The surface this antibody covers is built mostly from two helical stretches of its target, an ANR family transcriptional regulator from Pasteurellaceae. One presents an arginine beside a histidine and a tyrosine. The other offers a hydrophobic patch of valine and leucine, with acidic residues at one end and a lysine-bearing loop at the other.

Target: MNDELAAISASYAQHNRYQHYAEKAVEAERKGNYKEAQDHWEVAKLSAKKTANRDWAEQRAEFCKRMHNKPF

Starting antibody variable domains: VH: QVQLVQSGAEVKKPGASVKVSCKASGYTFTDYFIEWVRQAPRQGLEWMGEILPKTGISRLNQKFKDRVTMTRDTSTSTVYMELSSLRSEDTAVYYCARTQRLHGIVYWGQGTLVTVSS VL: DIVMTQTPLSLSVTPGQPASISCRSSQSLEDSDGDSYLYWYLHKPGQPPQLLIYEASNRASGVPDRFSGSGSGTDFTLKISRVEAEDVGVYYCMQAFKFPPTFGGGTKVEIK

Modelled complex:
């Protein structure tokens, strides 16, 4: 519980840091670059101030991970 | 306790490059941005860029974008800032720093003086 | 880039007297939730910068209560209620609202 709160809060001192990395992640998804997208969603997750954004970035990172590792 | 320990002072000639290291301890290295700020005698503080050690993804101030590279080594908990094509205007103390939630930049390395002279 | 303008450029203060430093930004630093991304740092020679105030008005841990920050939007103030010898140095405001983060030009505080 406390460790999750610390991780959630670790990196979002800058306004719009989440939005910047989320937009990069979306751009990579559109190009089918799922490893790049996953990495940017991980950065966005750590940049999220709001819980809804953190949860969304986590879901997208997991989706991109599955797409990158997809056997077929 | 959070610690950021930087490499020692450097003297360089114009046109050379410098690579400053910043070793982190006392926290989960991969979970926090490391940011670089420099302080020149005449120009005050300048924010140079950030890197997330987990991924190696960096974002650079456009002022420095073509001359600066930020990297990390997760096995040694160390980040690096390399500034190329040095000019006398690059003479400054270079700081690595880490943020804390909502607090902005809170933890700073001790600084690395880089002197660029003929 | 957001331009940060500090006034005055320097202050010479009698010990025990108040000091006030202004910081103005070229655009609002306030987000939709009302948070202001404005930070105050003290930089003493030979030391790294020290965070004093975060998000315009919150004192950082370990910072004496003689330091206070106020303001919103584009106009911010740092006040020192009673300046002490240890408060000598250069004070910087910084915005983290719009990339890249930018610092004010600094205000040098000296003891008379």
């Amino acid at each position: 519980m406390n460790d999750e709160l610390a991780a959630i809060s670790a990196s979002y001192a800058q306004h719009n840091r989440y939005q910047h990395y989320a937009e990069k992640a979306v751009e990579a998804e559109r190009k089918g670059n799922y490893k790049e997208a996953q990495d940017h969603w991980e950065v966005a997750k750590l940049s999220a101030k709001k819980t809804a954004n953190r949860d969304w970035a986590e879901q997208r990172a997991e989706f991109c991970k599955r797409m990158h590792n997809k056997p077929f | 306790q959070v610690q950021l320990v930087q490499s020692g002072a450097e003297v360089k000639k114009p046109g050379a490059s410098v690579k400053v290291s910043c070793k982190a301890s006392g926290y989960t290295f991969t979970d926090y941005f490391i940011e670089w700020v420099r302080q020149a005698p005449r120009q005050g503080l300048e924010w140079m860029g950030e890197i997330l050690p987990k991924t190696g993804i960096s974002r650079l101030n456009q002022k420095f974008k073509d001359r600066v590279t930020m990297t990390r080594d997760t096995s040694t908990s160390t980040v690096y800032m390399e500034l190329s094509s040095l000019r006398s205007e690059d003479t400054a103390v270079y700081y690595c720093a880490r943020t804390q939630r909502l607090h902005g930049i809170v933890y700073w390395g001790q600084g690395t003086l880089v002197t660029v002279s003929s | 880039d957001i331009v940060m303008t500090q006034t005055p450029l320097s202050l010479s203060v009698t010990p025990g007297q108040p000091a006030s430093i202004s910081c103005r930004s070229s655009q609002s630093l306030e987000d939709s939730d009302g948070d202001s991304y404005l930070y105050w740092y003290l930089h003493k020679p030979g030391q790294p910068p020290q965070l004093l105030i975060y998000e315009a008005s919150n004192r950082a841990s370990g910072v004496p209560d003689r330091f206070s920050g106020s303001g919103s939007g584009t106009d911010f103030t740092l006040k020192i209620s009673r300046v002490e010898a240890e408060d000598v140095g250069v004070y910087y405001c910084m915005q983290a609202f719009k990339f890249p983060p930018t610092f004010g030009g600094g205000t040098k505080v000296e003891i008379k």

Numbering runs sequentially along each chain, without an antibody numbering scheme. Every structure and every verdict on binding here is computed, not measured. Each trial edits the incumbent, the best design so far.

What does heavy-chain T55N+T99F do to the starting design? T55, in CDR-H2, rests against target D39 and V43, while T99, in CDR-H3, only grazes target A10 and A13.

Prediction: The pair is expected to help, and becomes the incumbent. N55 hydrogen-bonds to the backbone of target D39, a plausible benefit of its longer-reaching amide. F99 finds no steady partner, but heavy-chain Y32 and Q100 gain contacts near the target's N-terminus, so the credit cannot be divided.

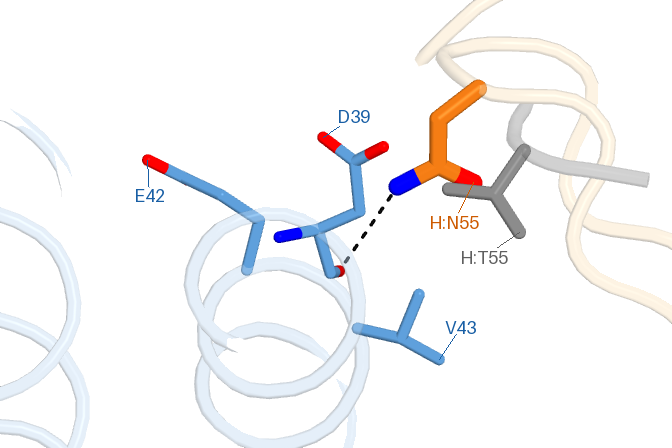
Heavy-chain T55N beside target D39, E42 and V43, with the old side chain gray, the new one orange and target residues blue. Each close-up shows one of several predicted models, with close polar atoms joined by dashes; a bond that most other predictions lack is treated as absent in the text.

How does heavy-chain Y32H+S58M fare? Y32 lies against target D3, A6 and A7 and hydrogen-bonds to the D3 backbone; S58 hardly reaches target Y21.

Prediction: Binding is predicted to be much weaker. H32 holds no steady contact, M58 adds nothing, and heavy-chain Q100 leaves target A6. The smaller ring may lack tyrosine's reach, though methionine could share the blame.

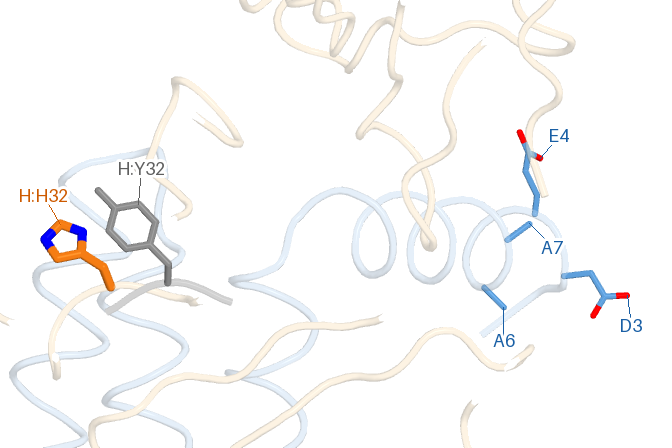
Heavy-chain Y32H with target D3, A6 and A7.

What about heavy-chain Q100D + light-chain F97L? Q100 touches target A6, and F97 leans on target H15.

Prediction: This combination is expected to hurt. D100 has no steady partner, L97 only brushes target H15 and N16, and the pose shifts, pulling heavy-chain Y32 off target A6 and A7. A new salt bridge from light-chain D33 to target K50 apparently does not compensate.

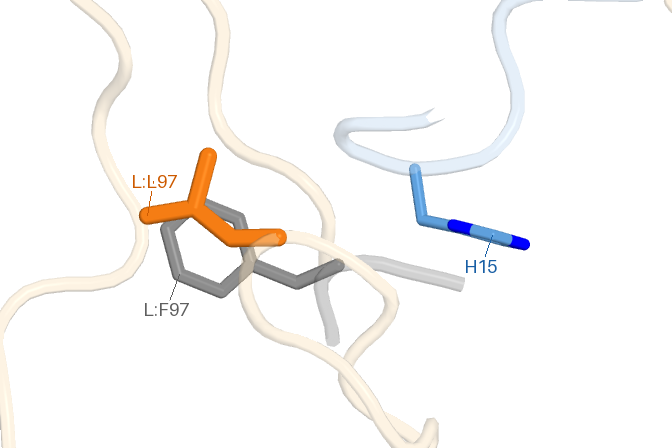
Light-chain F97L next to target H15.

What happens with heavy-chain F33L+I57V? F33 spans target R17, Y21 and V43, and I57 sits among target Y21, D39, H40 and V43.

Prediction: The design is predicted to bind more tightly, and both edits carry forward. V57 keeps the same neighbors, while L33 retains only R17. Heavy-chain K54 gains a salt bridge, and N55 a hydrogen bond, to target E42. Smaller side chains may let CDR-H2 settle against this acidic edge.

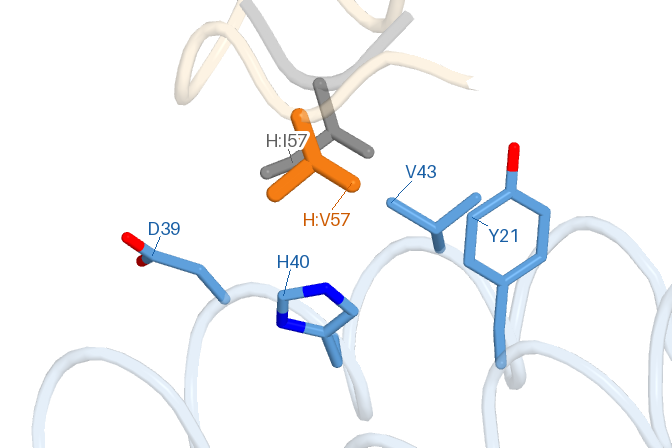
Heavy-chain I57V among target Y21, D39, H40 and V43.

Where does heavy-chain L52Y+L102S lead? L52 covers target V43 and L46, and L102 touches target A10.

Prediction: Weaker binding is expected. Y52 keeps those neighbors and adds target E42, but the pose shifts. Heavy-chain K54 stops pressing against E42, and N55 loses its hydrogen bond to it. Tyrosine may be too bulky here, or serine a poor substitute for the CDR-H3 leucine.

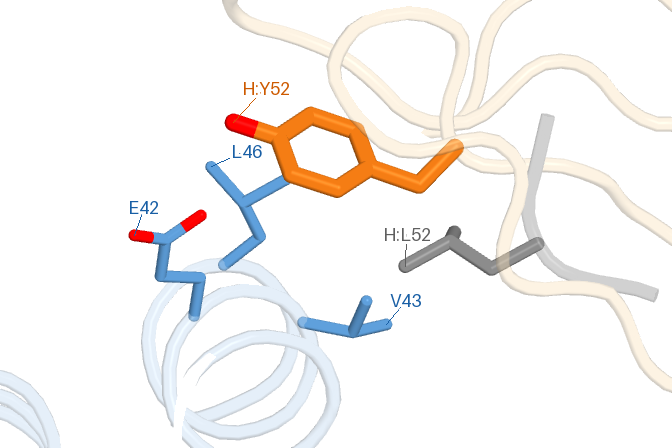
Heavy-chain L52Y with target E42, V43 and L46.

How does the interface take heavy-chain E50L + light-chain F97Y? E50 forms a salt bridge with target R17 and a hydrogen bond with Y21. F97 contacts target H15, partly through a backbone hydrogen bond.

Prediction: These edits are expected to hurt badly. The antibody adopts a different pose, with L50 on target V43 and Y97 skimming H15 and N16. Leucine can neither balance arginine's charge nor bond to a hydroxyl, which probably explains much of the loss.

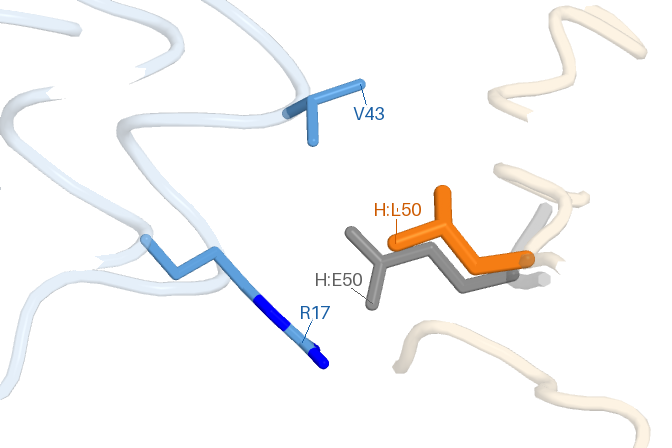
Heavy-chain E50L with target R17 and V43, the old binder laid onto the new pose.

What comes of heavy-chain L33F+L102D? L33 touches target R17, and L102 still meets target A10.

Prediction: The variant is predicted to bind far more weakly. F33 recovers target Y21 and V43, but D102 finds no lasting partner, and the shifted pose separates heavy-chain K54 and N55 from target E42. The larger ring may undo the snug fit of CDR-H2, although the new charge could also be responsible.

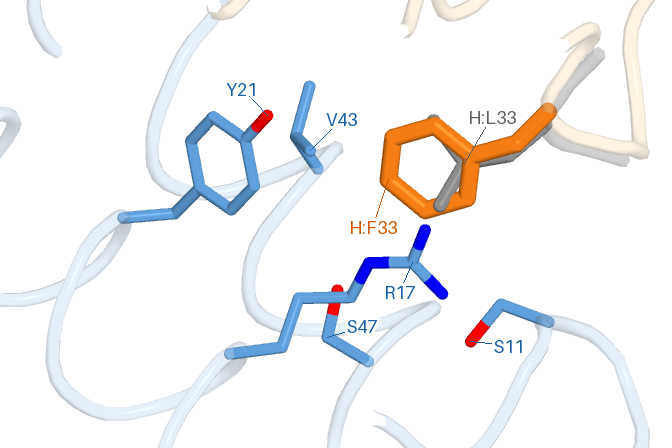
Heavy-chain L33F near target R17, Y21 and V43.

Does heavy-chain F99N+L102G help or hurt? In the incumbent, F99 lies against target R17 and L102 against target A10.

Prediction: It is expected to hurt. N99 scarcely reaches R17, and G102 has no steady contact. As the pose shifts, the light chain gains salt bridges to target K49 and K50 but loses hydrogen bonds to the A13 and H15 backbones. The larger side chains may have been bracing CDR-H3.

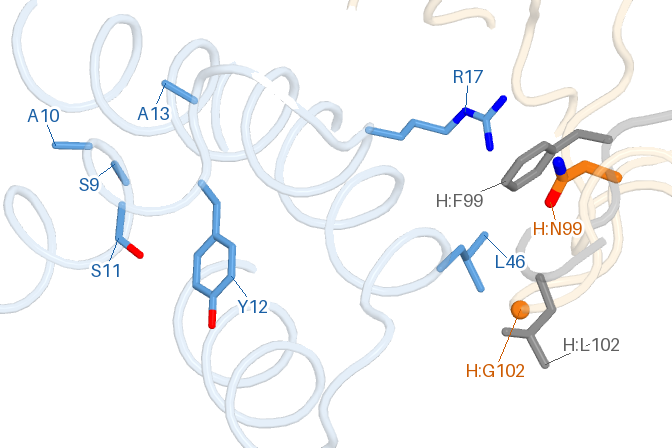
Heavy-chain F99N+L102G with target A10, A13 and R17.

What follows from heavy-chain V57Y+R59L? V57 nestles among target Y21, D39, H40 and V43. R59 lies along target H20 and Y21, hydrogen-bonding to H20.

Prediction: Far weaker binding is predicted, and no reliable pose emerges from which to read contacts. Tyrosine could overfill the valine's niche, and leucine cannot make arginine's side-chain hydrogen bond.

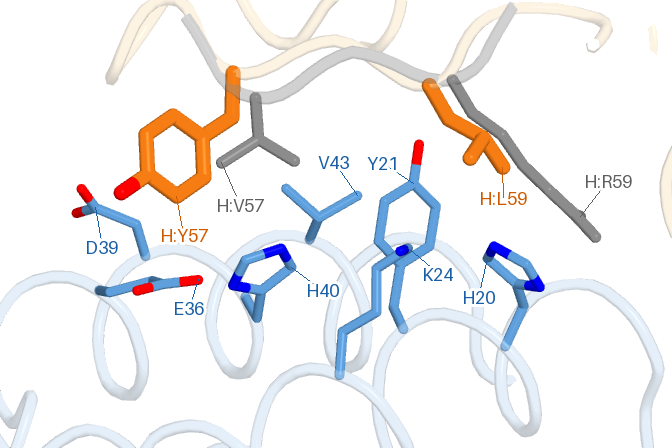
Heavy-chain V57Y+R59L with target H20, Y21, D39, H40 and V43.

And heavy-chain Q100D + light-chain A96T? Q100 now only grazes target A13. A96 touches target Q14 and shares a backbone hydrogen bond with H15.

Prediction: Tighter binding is expected, making this the incumbent. D100 has no steady contact and T96 merely brushes target N16 and R17, so their own contacts do not explain it. The gain may come from a shifted pose, in which heavy-chain E50 presses against target R17, heavy-chain R101 meets target R54, and light-chain D31 pairs with target K50.

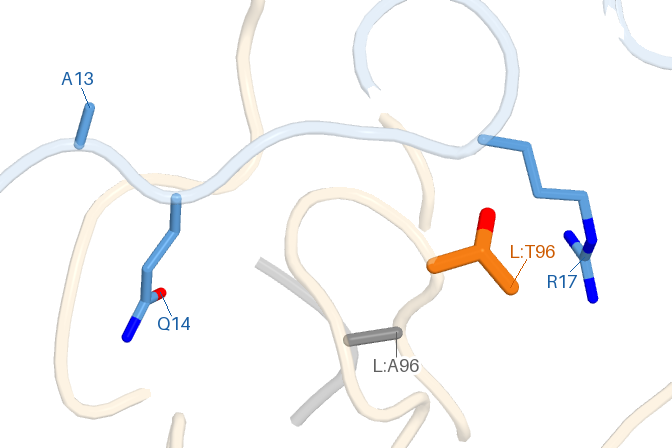
Light-chain A96T near target A13, Q14 and R17.

What is the effect of heavy-chain N55A+R101F? N55 hydrogen-bonds to target E42 and the D39 backbone. R101 stretches over target L46, S47, A48 and the like-charged R54, bonding to the A48 and K49 backbones.

Prediction: The pair is expected to hurt severely, and leaves no trustworthy pose. Neither new side chain can form hydrogen bonds, a loss that probably outweighs any relief from separating two arginines.

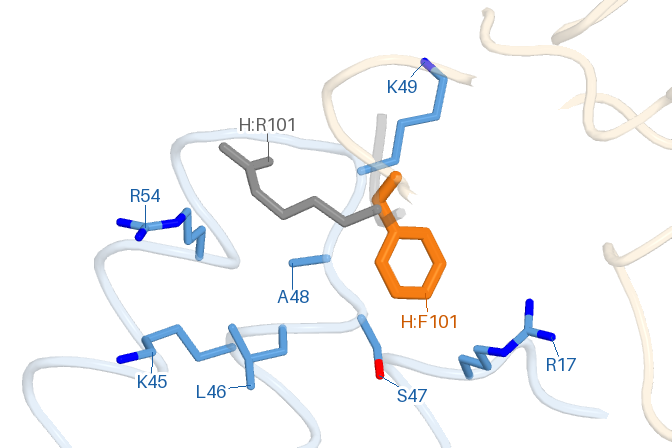
Heavy-chain R101F with target L46, S47, A48, K49 and R54, the variant laid onto the earlier design's pose.

How about heavy-chain L52I+R59T? L52 sits on target V43 and L46, and R59 on target H20.

Prediction: Predicted binding falls sharply. I52 keeps the same partners, and T59 even hydrogen-bonds to target H20 and Y21. However, heavy-chain K54 and N55 lose their hold on target E42. Side chains that branch close to the backbone may reshape CDR-H2 at a cost the new bonds cannot repay.

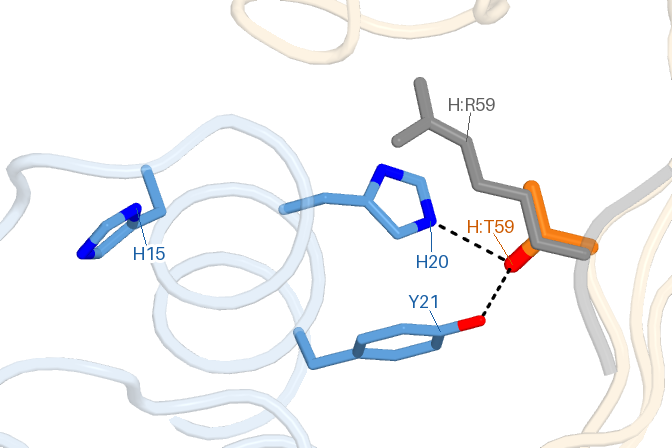
Heavy-chain R59T beside target H15, H20 and Y21.

Which way does heavy-chain N55I+L102I go? N55 bonds to target E42 and the D39 backbone, while L102 now just skims target K49.

Prediction: This design is predicted to bind much more weakly. I55 touches target D39 and V43 without hydrogen bonds, heavy-chain V57 loses D39, and I102 remains peripheral. Losing the amide is the likelier cause, consistent with the alanine trial.

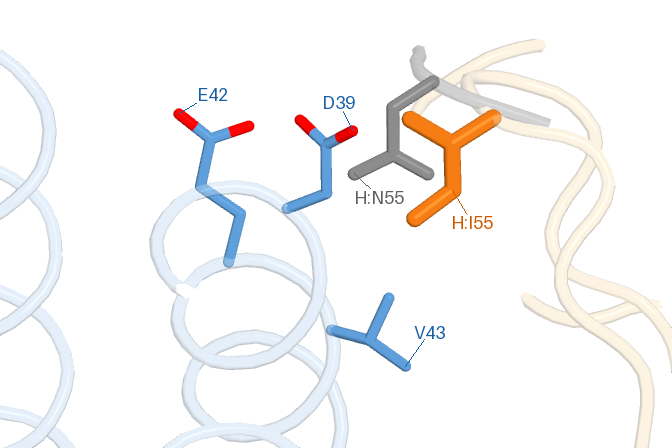
Heavy-chain N55I with target D39, E42 and V43.

What if heavy-chain V57I+F99T restores two starting residues? V57 contacts target Y21, D39, H40 and V43, and F99 rests on target R17.

Prediction: The reversal is expected to hurt greatly. I57 keeps the same neighbors, but T99 hardly reaches R17, and the shifted pose takes heavy-chain R101 off target S47 and A48. The ring may help position CDR-H3, and the extra methyl group at 57 may also nudge the fit.

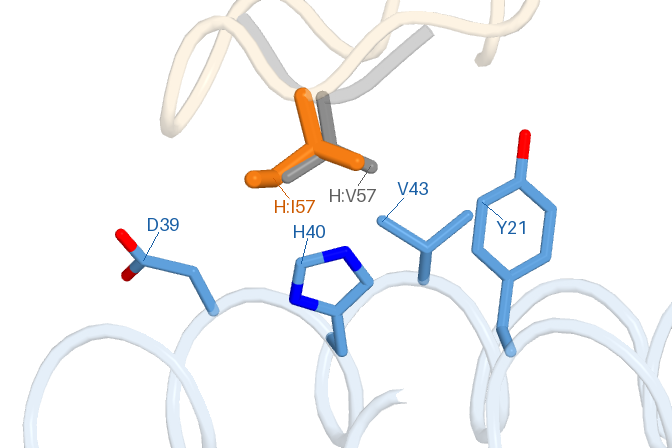
Heavy-chain V57I among target Y21, D39, H40 and V43.

How does heavy-chain V57L+F99M compare with the incumbent? Again, V57 starts in its niche between target Y21 and V43, and F99 on target R17.

Prediction: Much weaker binding is expected. L57 retains the valine's partners, while M99 moves to target A10 and A13. The pose shifts, breaking the salt bridge from heavy-chain K54 to target E42 and lifting heavy-chain R101 off target L46. Shape seems to matter beyond hydrophobicity at one or both positions.

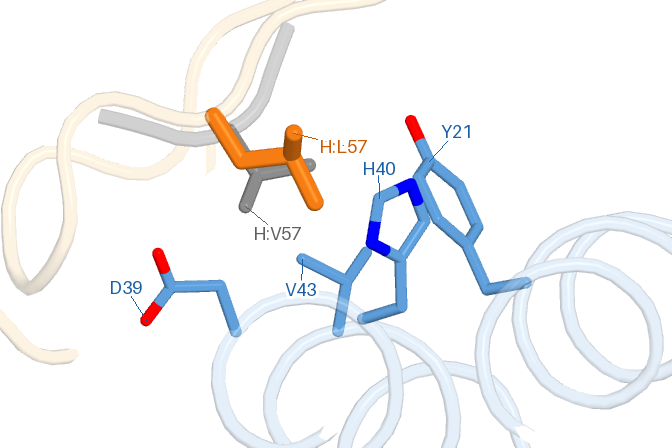
Heavy-chain V57L with target Y21, D39, H40 and V43, the old binder laid onto the new pose.

What does light-chain F97L+F99H bring? Both CDR-L3 rings make only glancing contact, F97 with target N16 and F99 with target Q14 and H15.

Prediction: The edits are expected to help, and both are kept. H99 lies against target Q14 with a backbone-to-backbone hydrogen bond, while L97 stays marginal. Heavy-chain R59 gains a bond to the target A13 backbone, though heavy-chain N55 loses its bond to target E42. Histidine may suit this polar stretch better. F97L, like heavy-chain Q100D, has now appeared in both a losing and a winning pair, so a pair's outcome is no verdict on each member.

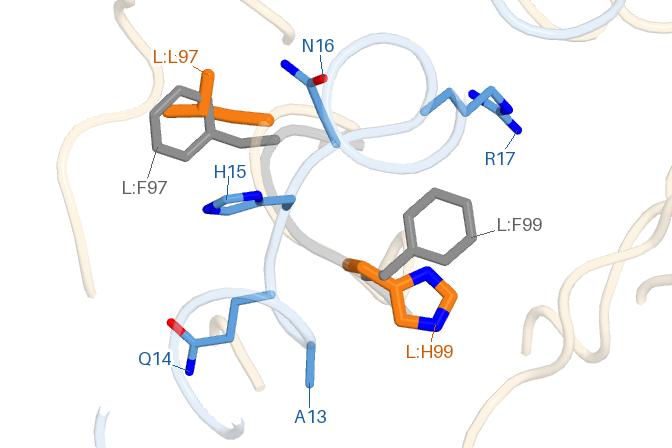
Light-chain F97L+F99H near target Q14, H15 and N16.

This last incumbent is the best design overall, with a confidently modelled interface, and is predicted to bind far more tightly than the start. It carries heavy-chain F33L+T55N+I57V+T99F+Q100D and light-chain A96T+F97L+F99H.

Final design: VH: QVQLVQSGAEVKKPGASVKVSCKASGYTFTDYLIEWVRQAPRQGLEWMGEILPKNGVSRLNQKFKDRVTMTRDTSTSTVYMELSSLRSEDTAVYYCARFDRLHGIVYWGQGTLVTVSS VL: DIVMTQTPLSLSVTPGQPASISCRSSQSLEDSDGDSYLYWYLHKPGQPPQLLIYEASNRASGVPDRFSGSGSGTDFTLKISRVEAEDVGVYYCMQTLKHPPTFGGGTKVEIK

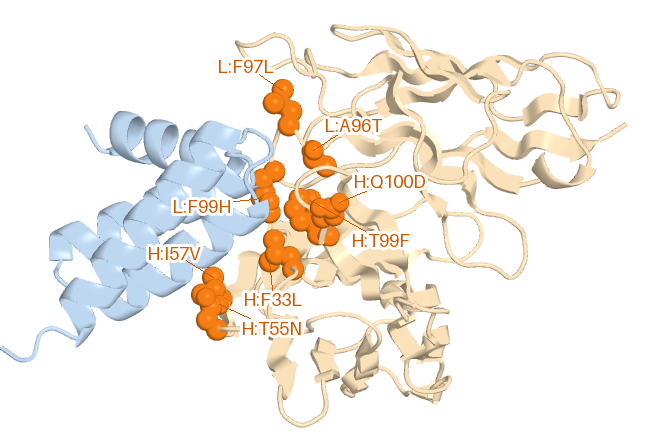
The whole final complex, with the target pale blue, the binder pale orange and side chains that differ from the start as orange spheres.

So what does this target want? The predictions favor a compact hydrophobic center, with heavy-chain L33, L52 and V57 around target V43, surrounded by matched charges. Heavy-chain E35 and E50 pair with target R17, and heavy-chain K54 with target E42. Light-chain D31, D33 and D35 gather around target K50, and light-chain E55 meets target K49.

They also favor an aromatic heavy-chain F99 against target R17, and polar residues that grip the target's backbone: heavy-chain N55 at D39, R59 at A13 and H15, and R101 at A48, plus light-chain H99 at Q14.

Because the edits came in pairs, each preference is an inference. Still, the predictions argue against enlarging heavy-chain 33 or 57, replacing the heavy-chain leucines at 52 or 102, or putting hydrophobic side chains at heavy-chain 50, 55, 59 or 101. They favor edits that preserve the fit of the whole loop, since even a conservative replacement can keep its own contacts while its neighbors lose theirs.